Student: The target is Mediator complex subunit 10, from Actinomycetota: MSTSNEIAQLNQLLSDIKVLMGSLSILDTATLNKDQVSIATALDAINFRVSEINKIVSNLNLRNPTNLMELPINEIWNELSKPNPDTKVLHSLFDDQIDTVRKTALSEILTLSIE

The starting binder is a nanobody, numbered sequentially like the target: QVQLQESGGGSVQAGGSLKLSCAASGRTFDIVAMGWFRQAPGQDREFVATIADDGSTEYADSVKGRFTISRDNAKNTGYLQMNSLKPEDTAVYYCAALQPDRGLGGGLIAYWGQGTQVTVSS

Backbone model:
């Protein structure tokens, strides 16, 4: 994979993280409003984005194992599979690991941008 | 477009300290990360530290515990406090910043400063 393709994957990862965090915010609001349609839609979006992020992170880790990034994917999917996923649990699972993935991605884009 | 200007470089004896500054000017809104890189003669430019807009930091192993990166978002200025300096820290230090590209299909664009020399004598 070329350097430009790697930067594109890192930018896609950052975009997916942004969408994921937005979907979590929507889930919070929908839960407070007891809006079952918005809850279901947000949960579907979260599940899709977690899958896309995991694919990108797995691919990046294979190429650059010294900057390994991990998601608690099993714990996330266990919570998402429940009839009524707990928004506090989802936030707890995402907060530290998503921050780590994001800062690693930002640092790597800078490193690959050296001219 | 963002312009970056480093300052605070110079000569210091081993064990000494320096504080580098990186002032961003121009279209400076939404700088999502600032970083420091260094290049010794005959070497590739290498990562030193980054700080994201949420305050989270990352350091190269060779500088952990000795260097501290910080930023003042209101002034769009980044800082690198360098303590316990060693001769192997001698390099040109470059500031970098990441800003969203406003184009379609965008992502982040990196901007680089011109560098400031740090020389550490034994």
């Amino acid at each position: 994979m070329s350097t430009s393709n790697e930067i594109a994957q890192l930018n896609q990862l950052l975009s997916d993280i942004k969408v994921l965090m937005g979907s979590l915010s929507i889930l919070d609001t929908a839960t407070l409003n007891k809006d079952q349609v918005s809850i279901a839609t947000a949960l579907d979006a979260i599940n899709f984005r977690v899958s896309e992020i995991n694919k990108i992170v797995s691919n990046l880790n294979l190429r650059n194992p010294t900057n390994l990034m991990e998601l608690p994917i099993n714990e996330i999917w266990n919570e998402l599979s429940k009839p009524n996923p707990d928004t506090k649990v989802l936030h707890s699972l995402f907060d530290d690991q998503i921050d780590t993935v994001r800062k690693t991605a930002l640092s790597e884009i800078l490193t690959l941008s050296i001219e | 477009q963002v312009q970056l200007q480093e300052s605070g470089g110079g000569s210091v004896q081993a064990g000494g300290s320096l504080k580098l500054s990186c002032a961003a000017s121009g279209r400076t809104f939404d700088i999502v990360a600032m970083g420091w890189f260094r290049q010794a003669p005959g070497q590739d430019r290498e990562f030193v530290a980054t700080i994201a807009d949420d305050g989270s930091t990352e350091y190269a192993d060779s500088v952990k515990g000795r260097f501290t990166i910080s930023r003042d978002n209101a002034k769009n200025t980044g800082y690198l406090q360098m303590n316990s300096l060693k001769p192997e820290d001698t390099a040109v230090y470059y500031c970098a910043a990441l800003q969203p590209d406003r184009g379609l299909g965008g992502g982040l664009i990196a901007y680089w400063g011109q560098g400031t020399q740090v020389t550490v004598s034994s």

Tutor: All structures here, and every verdict on whether a change helps, hurts or preserves binding, come from computation rather than measurement.

Student: What does E58Y do in the binder's CDR2? The glutamate only grazes the target's K103, T104 and S107.

Tutor: It is predicted to diminish binding greatly, so the starting design remains the incumbent, our best so far. No reliable bound arrangement emerges. The ring may be too bulky here.

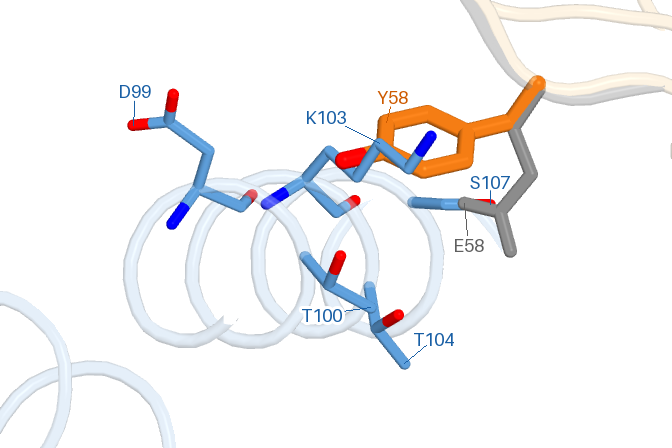
E58Y overlaid on the earlier pose, with the old side chain gray, the new one orange, and target residues including K103, T104 and S107 blue. Throughout, dashed lines are the polar contacts of just the one model drawn; the discussion ignores those that don't recur across predictions.

Student: What about E58I, replacing that same loosely placed glutamate?

Tutor: It comes out ahead in the prediction and becomes the incumbent. I58 rests against the target's K103 and T104. Both are polar, but their carbon portions probably suit a compact hydrophobic neighbor.

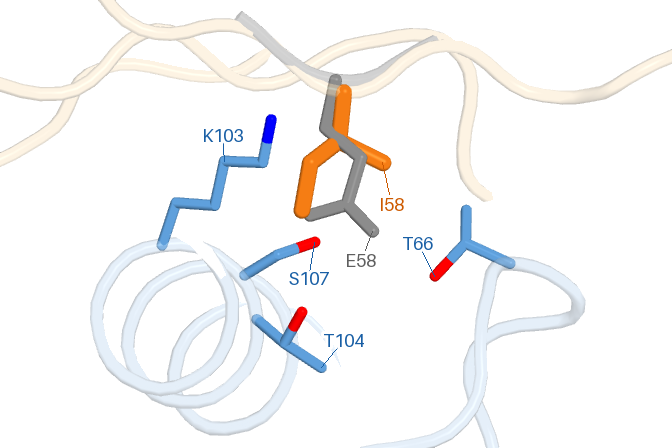
E58I with target residues K103, T104 and S107.

Student: In CDR3, G107 brushes the target's N11. How does G107H fare?

Tutor: Predicted affinity is about the same, so glycine stays. Histidine merely skims the target's I7 and N11, apparently too lightly to matter.

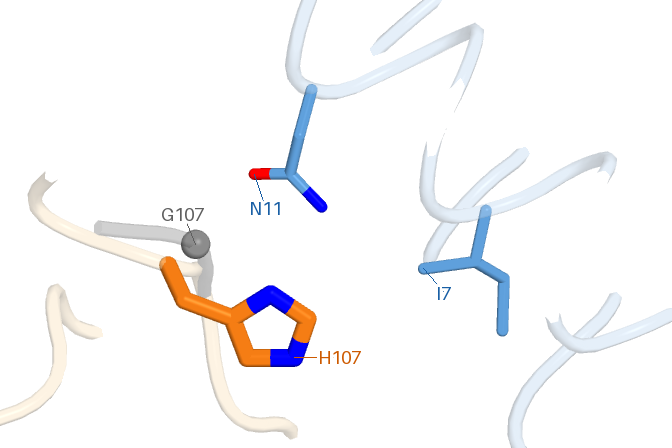
G107H with target residues I7 and N11.

Student: And I58N, where isoleucine lies against the target's K103 and T104?

Tutor: The calculation strongly disfavors it, and I58 is kept. Asparagine hydrogen-bonds to the target's S107, which the binder's F47 now also contacts. Those gains seem a poor trade for hydrophobic packing, perhaps because a polar group must shed water to enter an interface.

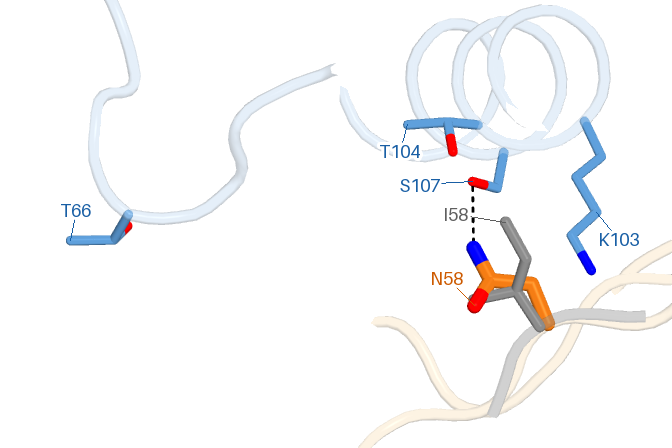
I58N with target residues K103, T104 and S107.

Student: D53 in CDR2 forms a salt bridge with the target's R102. What happens with D53G?

Tutor: Predicted affinity is far lower, so D53 stays. The mutant cannot be placed on the target with confidence. Losing the charge pair is a likely cause, and glycine may also loosen the loop.

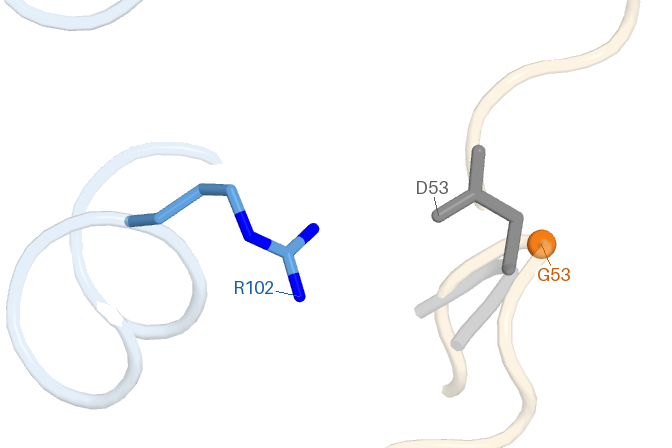
D53G with target residue R102.

Student: What of L98R? That CDR3 leucine nestles against the target's L106, I109 and L110.

Tutor: It is computed to be highly unfavorable and is dropped. There is no dependable bound structure, plausibly because arginine brings a charge onto a hydrophobic patch.

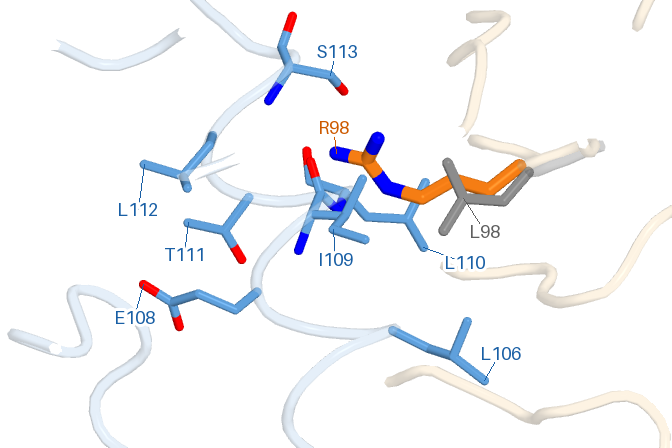
L98R overlaid on the earlier pose, with target residues including L106, I109 and L110.

Student: D54 in CDR2 sits near the target's D99, another negative charge. What does D54R do?

Tutor: It is predicted to boost binding, and joins I58 in the incumbent. R54 only grazes the target's R102, itself positive, so the benefit probably comes from relieving repulsion with D99. The binder's S56 also gains a hydrogen bond to D99, while its T50 loses one to the target's S107.

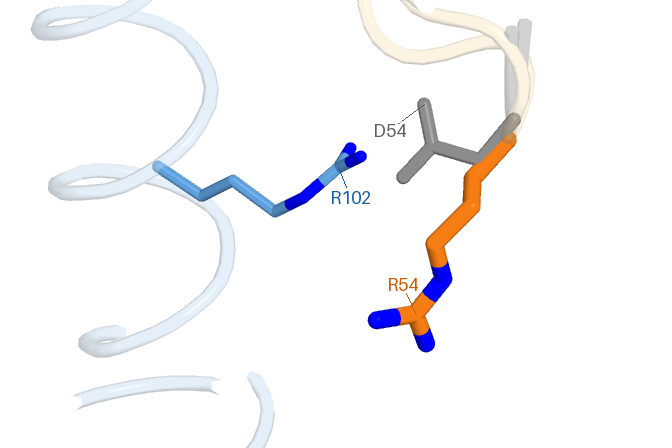
D54R with target residue R102.

Student: How about D53E, at the aspartate paired with the target's R102?

Tutor: This mutant comes out behind in the prediction, so aspartate remains. Glutamate still makes the salt bridge, and the contacts leave the loss unexplained. Its extra length may fit less comfortably.

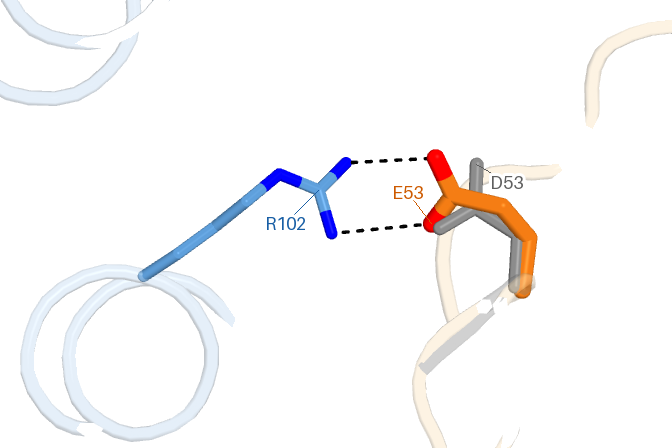
D53E with target residue R102.

Student: And G107S, at the glycine brushing the target's N11?

Tutor: The calculation finds little difference, and the incumbent stands. Serine's contact with N11 is similarly faint.

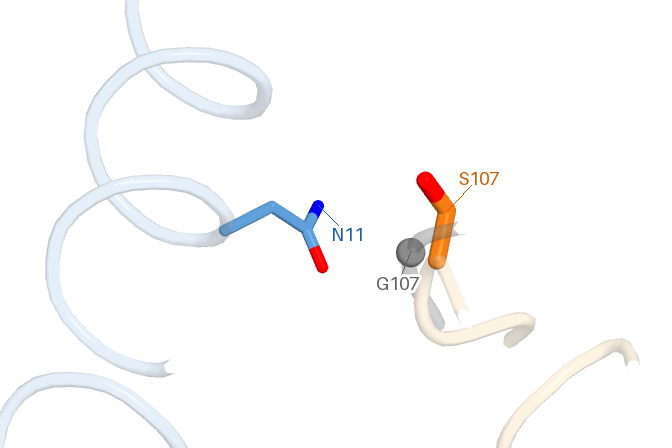
G107S with target residue N11.

Student: What about A52T/G103R? In CDR2, A52 lightly meets the target's R102 and L106, while G103 in CDR3 has no lasting target contact.

Tutor: The pair is favored by the calculation, and both changes enter the incumbent. T52 fits against the target's K103 and L106, and the binder's T50 regains its hydrogen bond to S107. The binder's R103 finds no steady partner. That suggests threonine contributes by filling space, but neither change is tested alone, so credit stays with the pair.

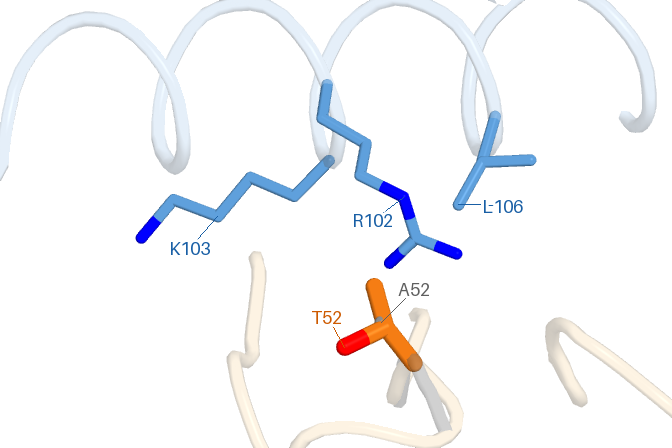
A52T with target residues R102, K103 and L106.

Student: L98K/L108S alters two CDR3 leucines. L98 contacts the target's L106, I109 and L110, and L108 has a backbone hydrogen bond to its N11. What follows?

Tutor: The mutant comes out far behind in the prediction, so both leucines stay. No convincing complex is modelled. A charge at 98 may again be the trouble, though L108S could contribute.

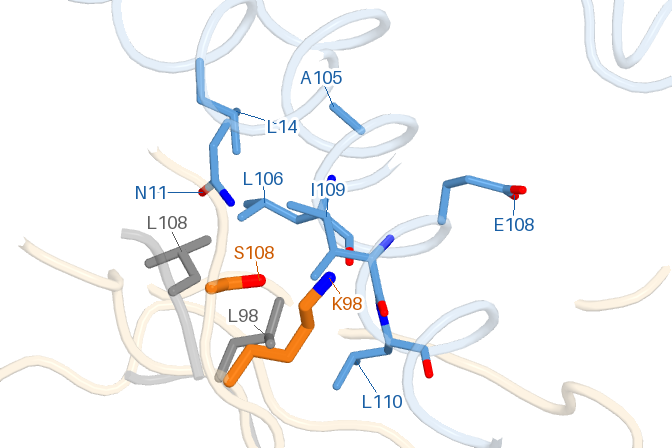
L98K/L108S overlaid on the earlier pose, with target residues including N11, L106, I109 and L110.

Student: What does G107V make of glycine's slight contact with the target's N11?

Tutor: It is computed to be roughly neutral and is not adopted. Valine, too, hardly reaches N11.

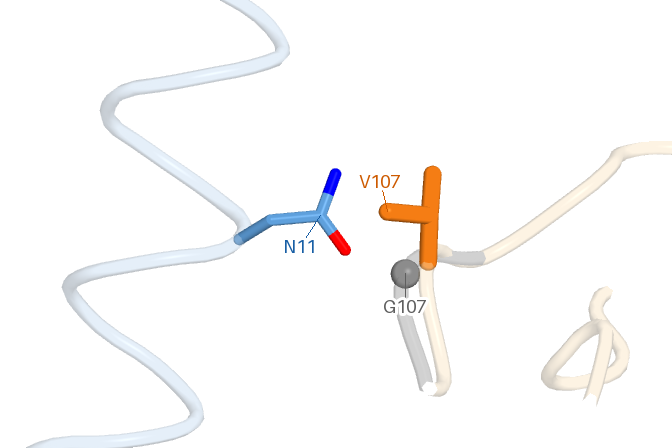
G107V with target residue N11.

Student: And D53A/T57R in CDR2? D53 pairs with the target's R102, and T57 has a backbone hydrogen bond to its K103.

Tutor: Together they are predicted to diminish binding sharply, and neither is kept. The binder's placement becomes uncertain. Removing the salt bridge could account for this, as with D53G, but the effect of T57R cannot be separated.

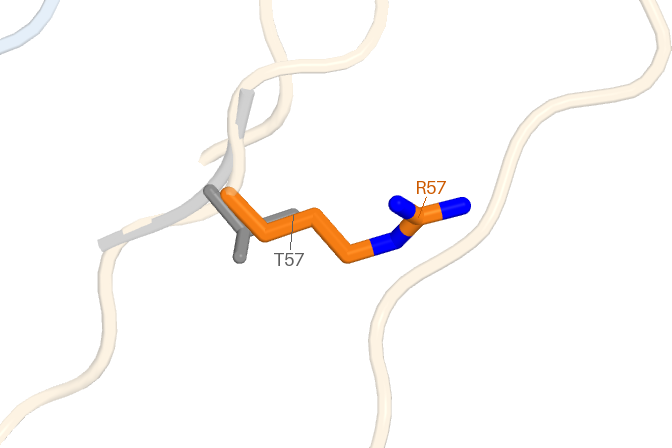
T57R overlaid on the earlier pose, with no target residue near enough to draw.

Student: How does A33I/G107V do? A33 in CDR1 leans on the target's L106, and G107 skims its N11.

Tutor: It comes out about level in the prediction, leaving the incumbent in place. I33 reaches the target's L106, S107 and L110, while V107 has no steady contact. The binder's A96 gains contact with L110, but its T52 loses L106 and its I58 loses the target's T104. Gains and losses may cancel.

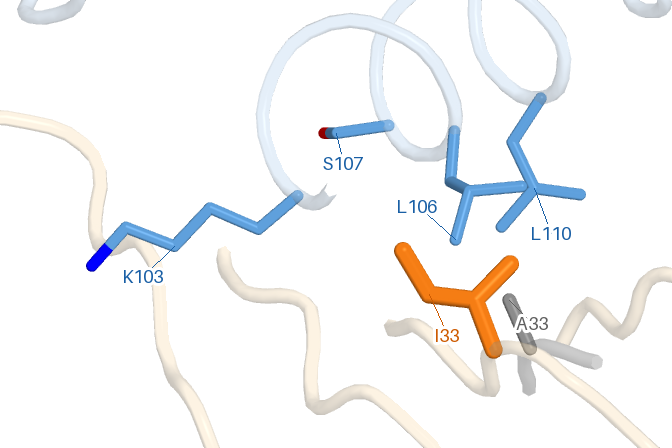
A33I with target residues L106, S107 and L110.

Student: What about A33I/R102S? A33 contacts the target's L106, and the binder's own R102, in CDR3, has no persistent target contact.

Tutor: Predicted affinity hardly moves, so neither change is retained. I33 meets the target's L106 and S107, and the binder's S102 stays unengaged. Its T52 again loses L106, suggesting that positions 33 and 52 compete for the same surface.

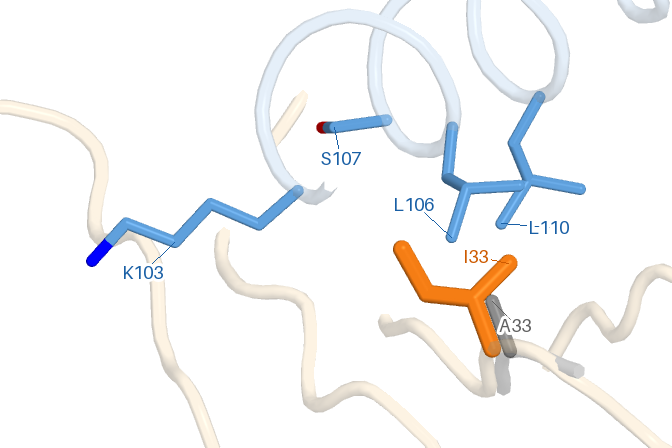
A33I with target residues K103, L106, S107 and L110.

Student: And I58L, at the isoleucine resting on the target's K103 and T104?

Tutor: The calculation has no clear preference, and isoleucine stays. Leucine keeps only the K103 contact. The binder's A96 picks up the target's L110, while its S56 stops packing against K103. Either aliphatic side chain seems to serve.

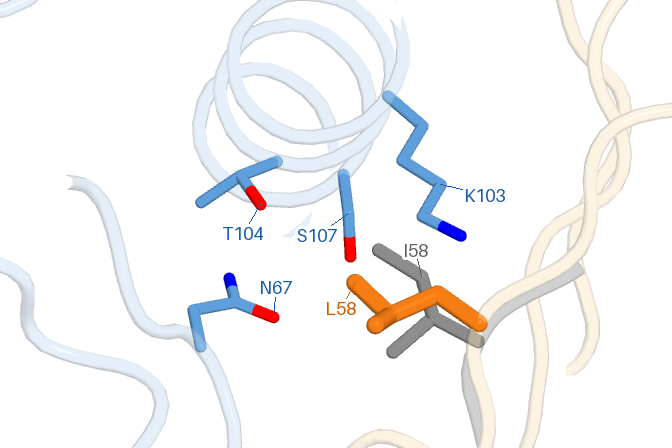
I58L with target residues K103, T104 and S107.

Student: What happens with G106I/G107V in CDR3? G106 has no regular target contact, and G107 grazes the target's N11.

Tutor: Predicted binding is essentially unchanged, so both glycines remain. I106 settles against the target's S15, while V107 just brushes N11. Extra contact at this edge apparently adds little.

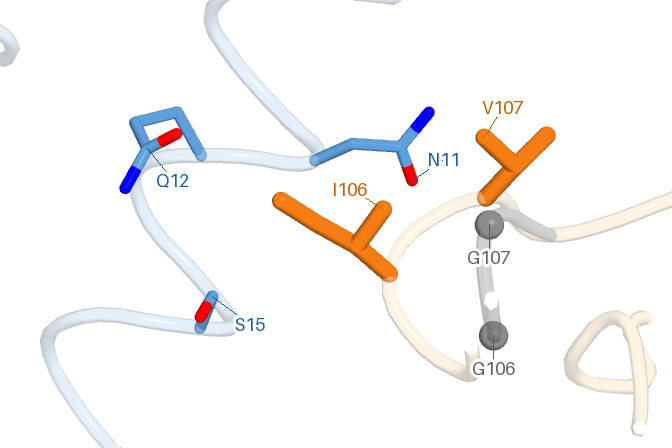
G106I/G107V with target residues N11, Q12 and S15.

Student: The binder's T52 fits against the target's K103 and L106. What does T52Y do?

Tutor: It is heavily disfavored by the calculation, and threonine stays. No trustworthy bound arrangement appears. A space that accepts alanine or threonine is probably too tight for tyrosine.

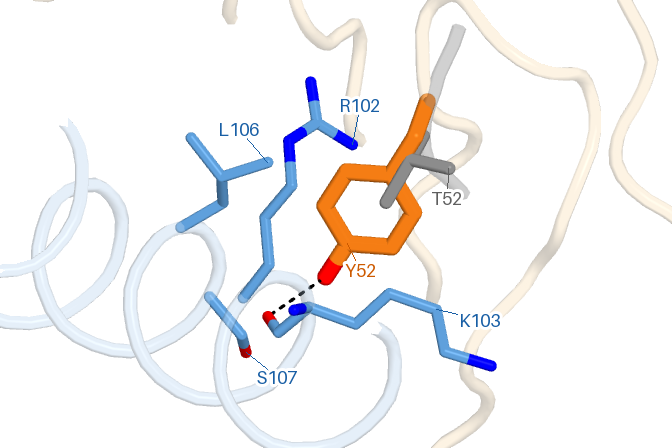
T52Y overlaid on the earlier pose, with target residues R102, K103, L106 and S107.

Student: And S56T? This CDR2 serine hydrogen-bonds to the target's D99 and lies against its K103.

Tutor: Predicted affinity is much lower, so serine is kept. Threonine scarcely touches either residue. Its added methyl may disrupt the close fit, and a new salt bridge from the binder's R54 to D99 apparently cannot compensate.

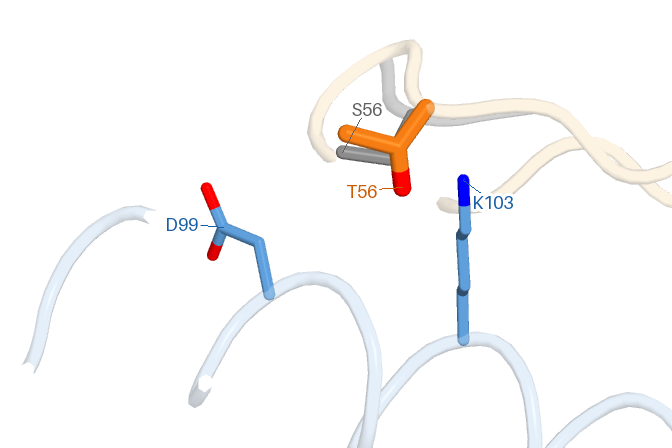
S56T with target residues D99 and K103.

Student: Which design is best overall?

Tutor: The incumbent carrying A52T/D54R/E58I/G103R. It comes out far ahead of the start in the prediction, with moderate confidence in its modelled interface. Its sequence is: QVQLQESGGGSVQAGGSLKLSCAASGRTFDIVAMGWFRQAPGQDREFVATITDRGSTIYADSVKGRFTISRDNAKNTGYLQMNSLKPEDTAVYYCAALQPDRRLGGGLIAYWGQGTQVTVSS

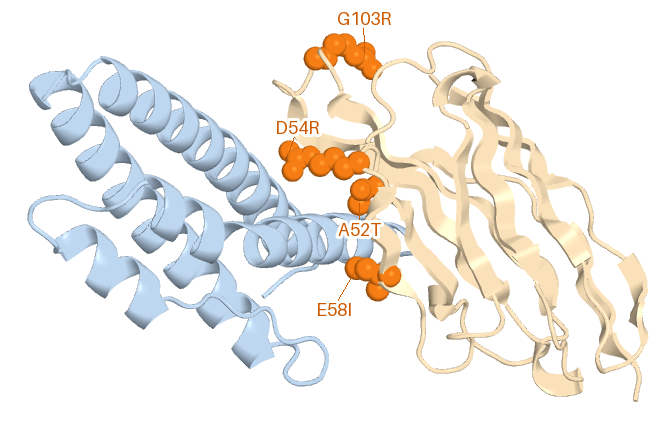
The whole final complex, with the target pale blue, the binder pale orange and side chains that differ from the start as orange spheres.

Student: So what does this target want from a binder?

Tutor: The predictions favor hydrophobic cover for its helical surface from L106 to I114. The binder's L98 lies on L106, I109 and L110, and its A33 on L106. Framework residues F37, R45 and W112 gather around I114, though none is varied here.

In CDR2, they favor aspartate at 53 for the target's R102, serine at 56 for its D99, and isoleucine or leucine at 58 against its K103. Arginine is preferred to aspartate at 54, and a modest threonine fits at 52, though its benefit is seen only alongside G103R.

They argue against positive charge at binder position 98, tyrosine at 52 or 58, asparagine at 58, and even the conservative changes D53E and S56T. Larger side chains at 33, 106 and 107 appear tolerated but bring no predicted gain.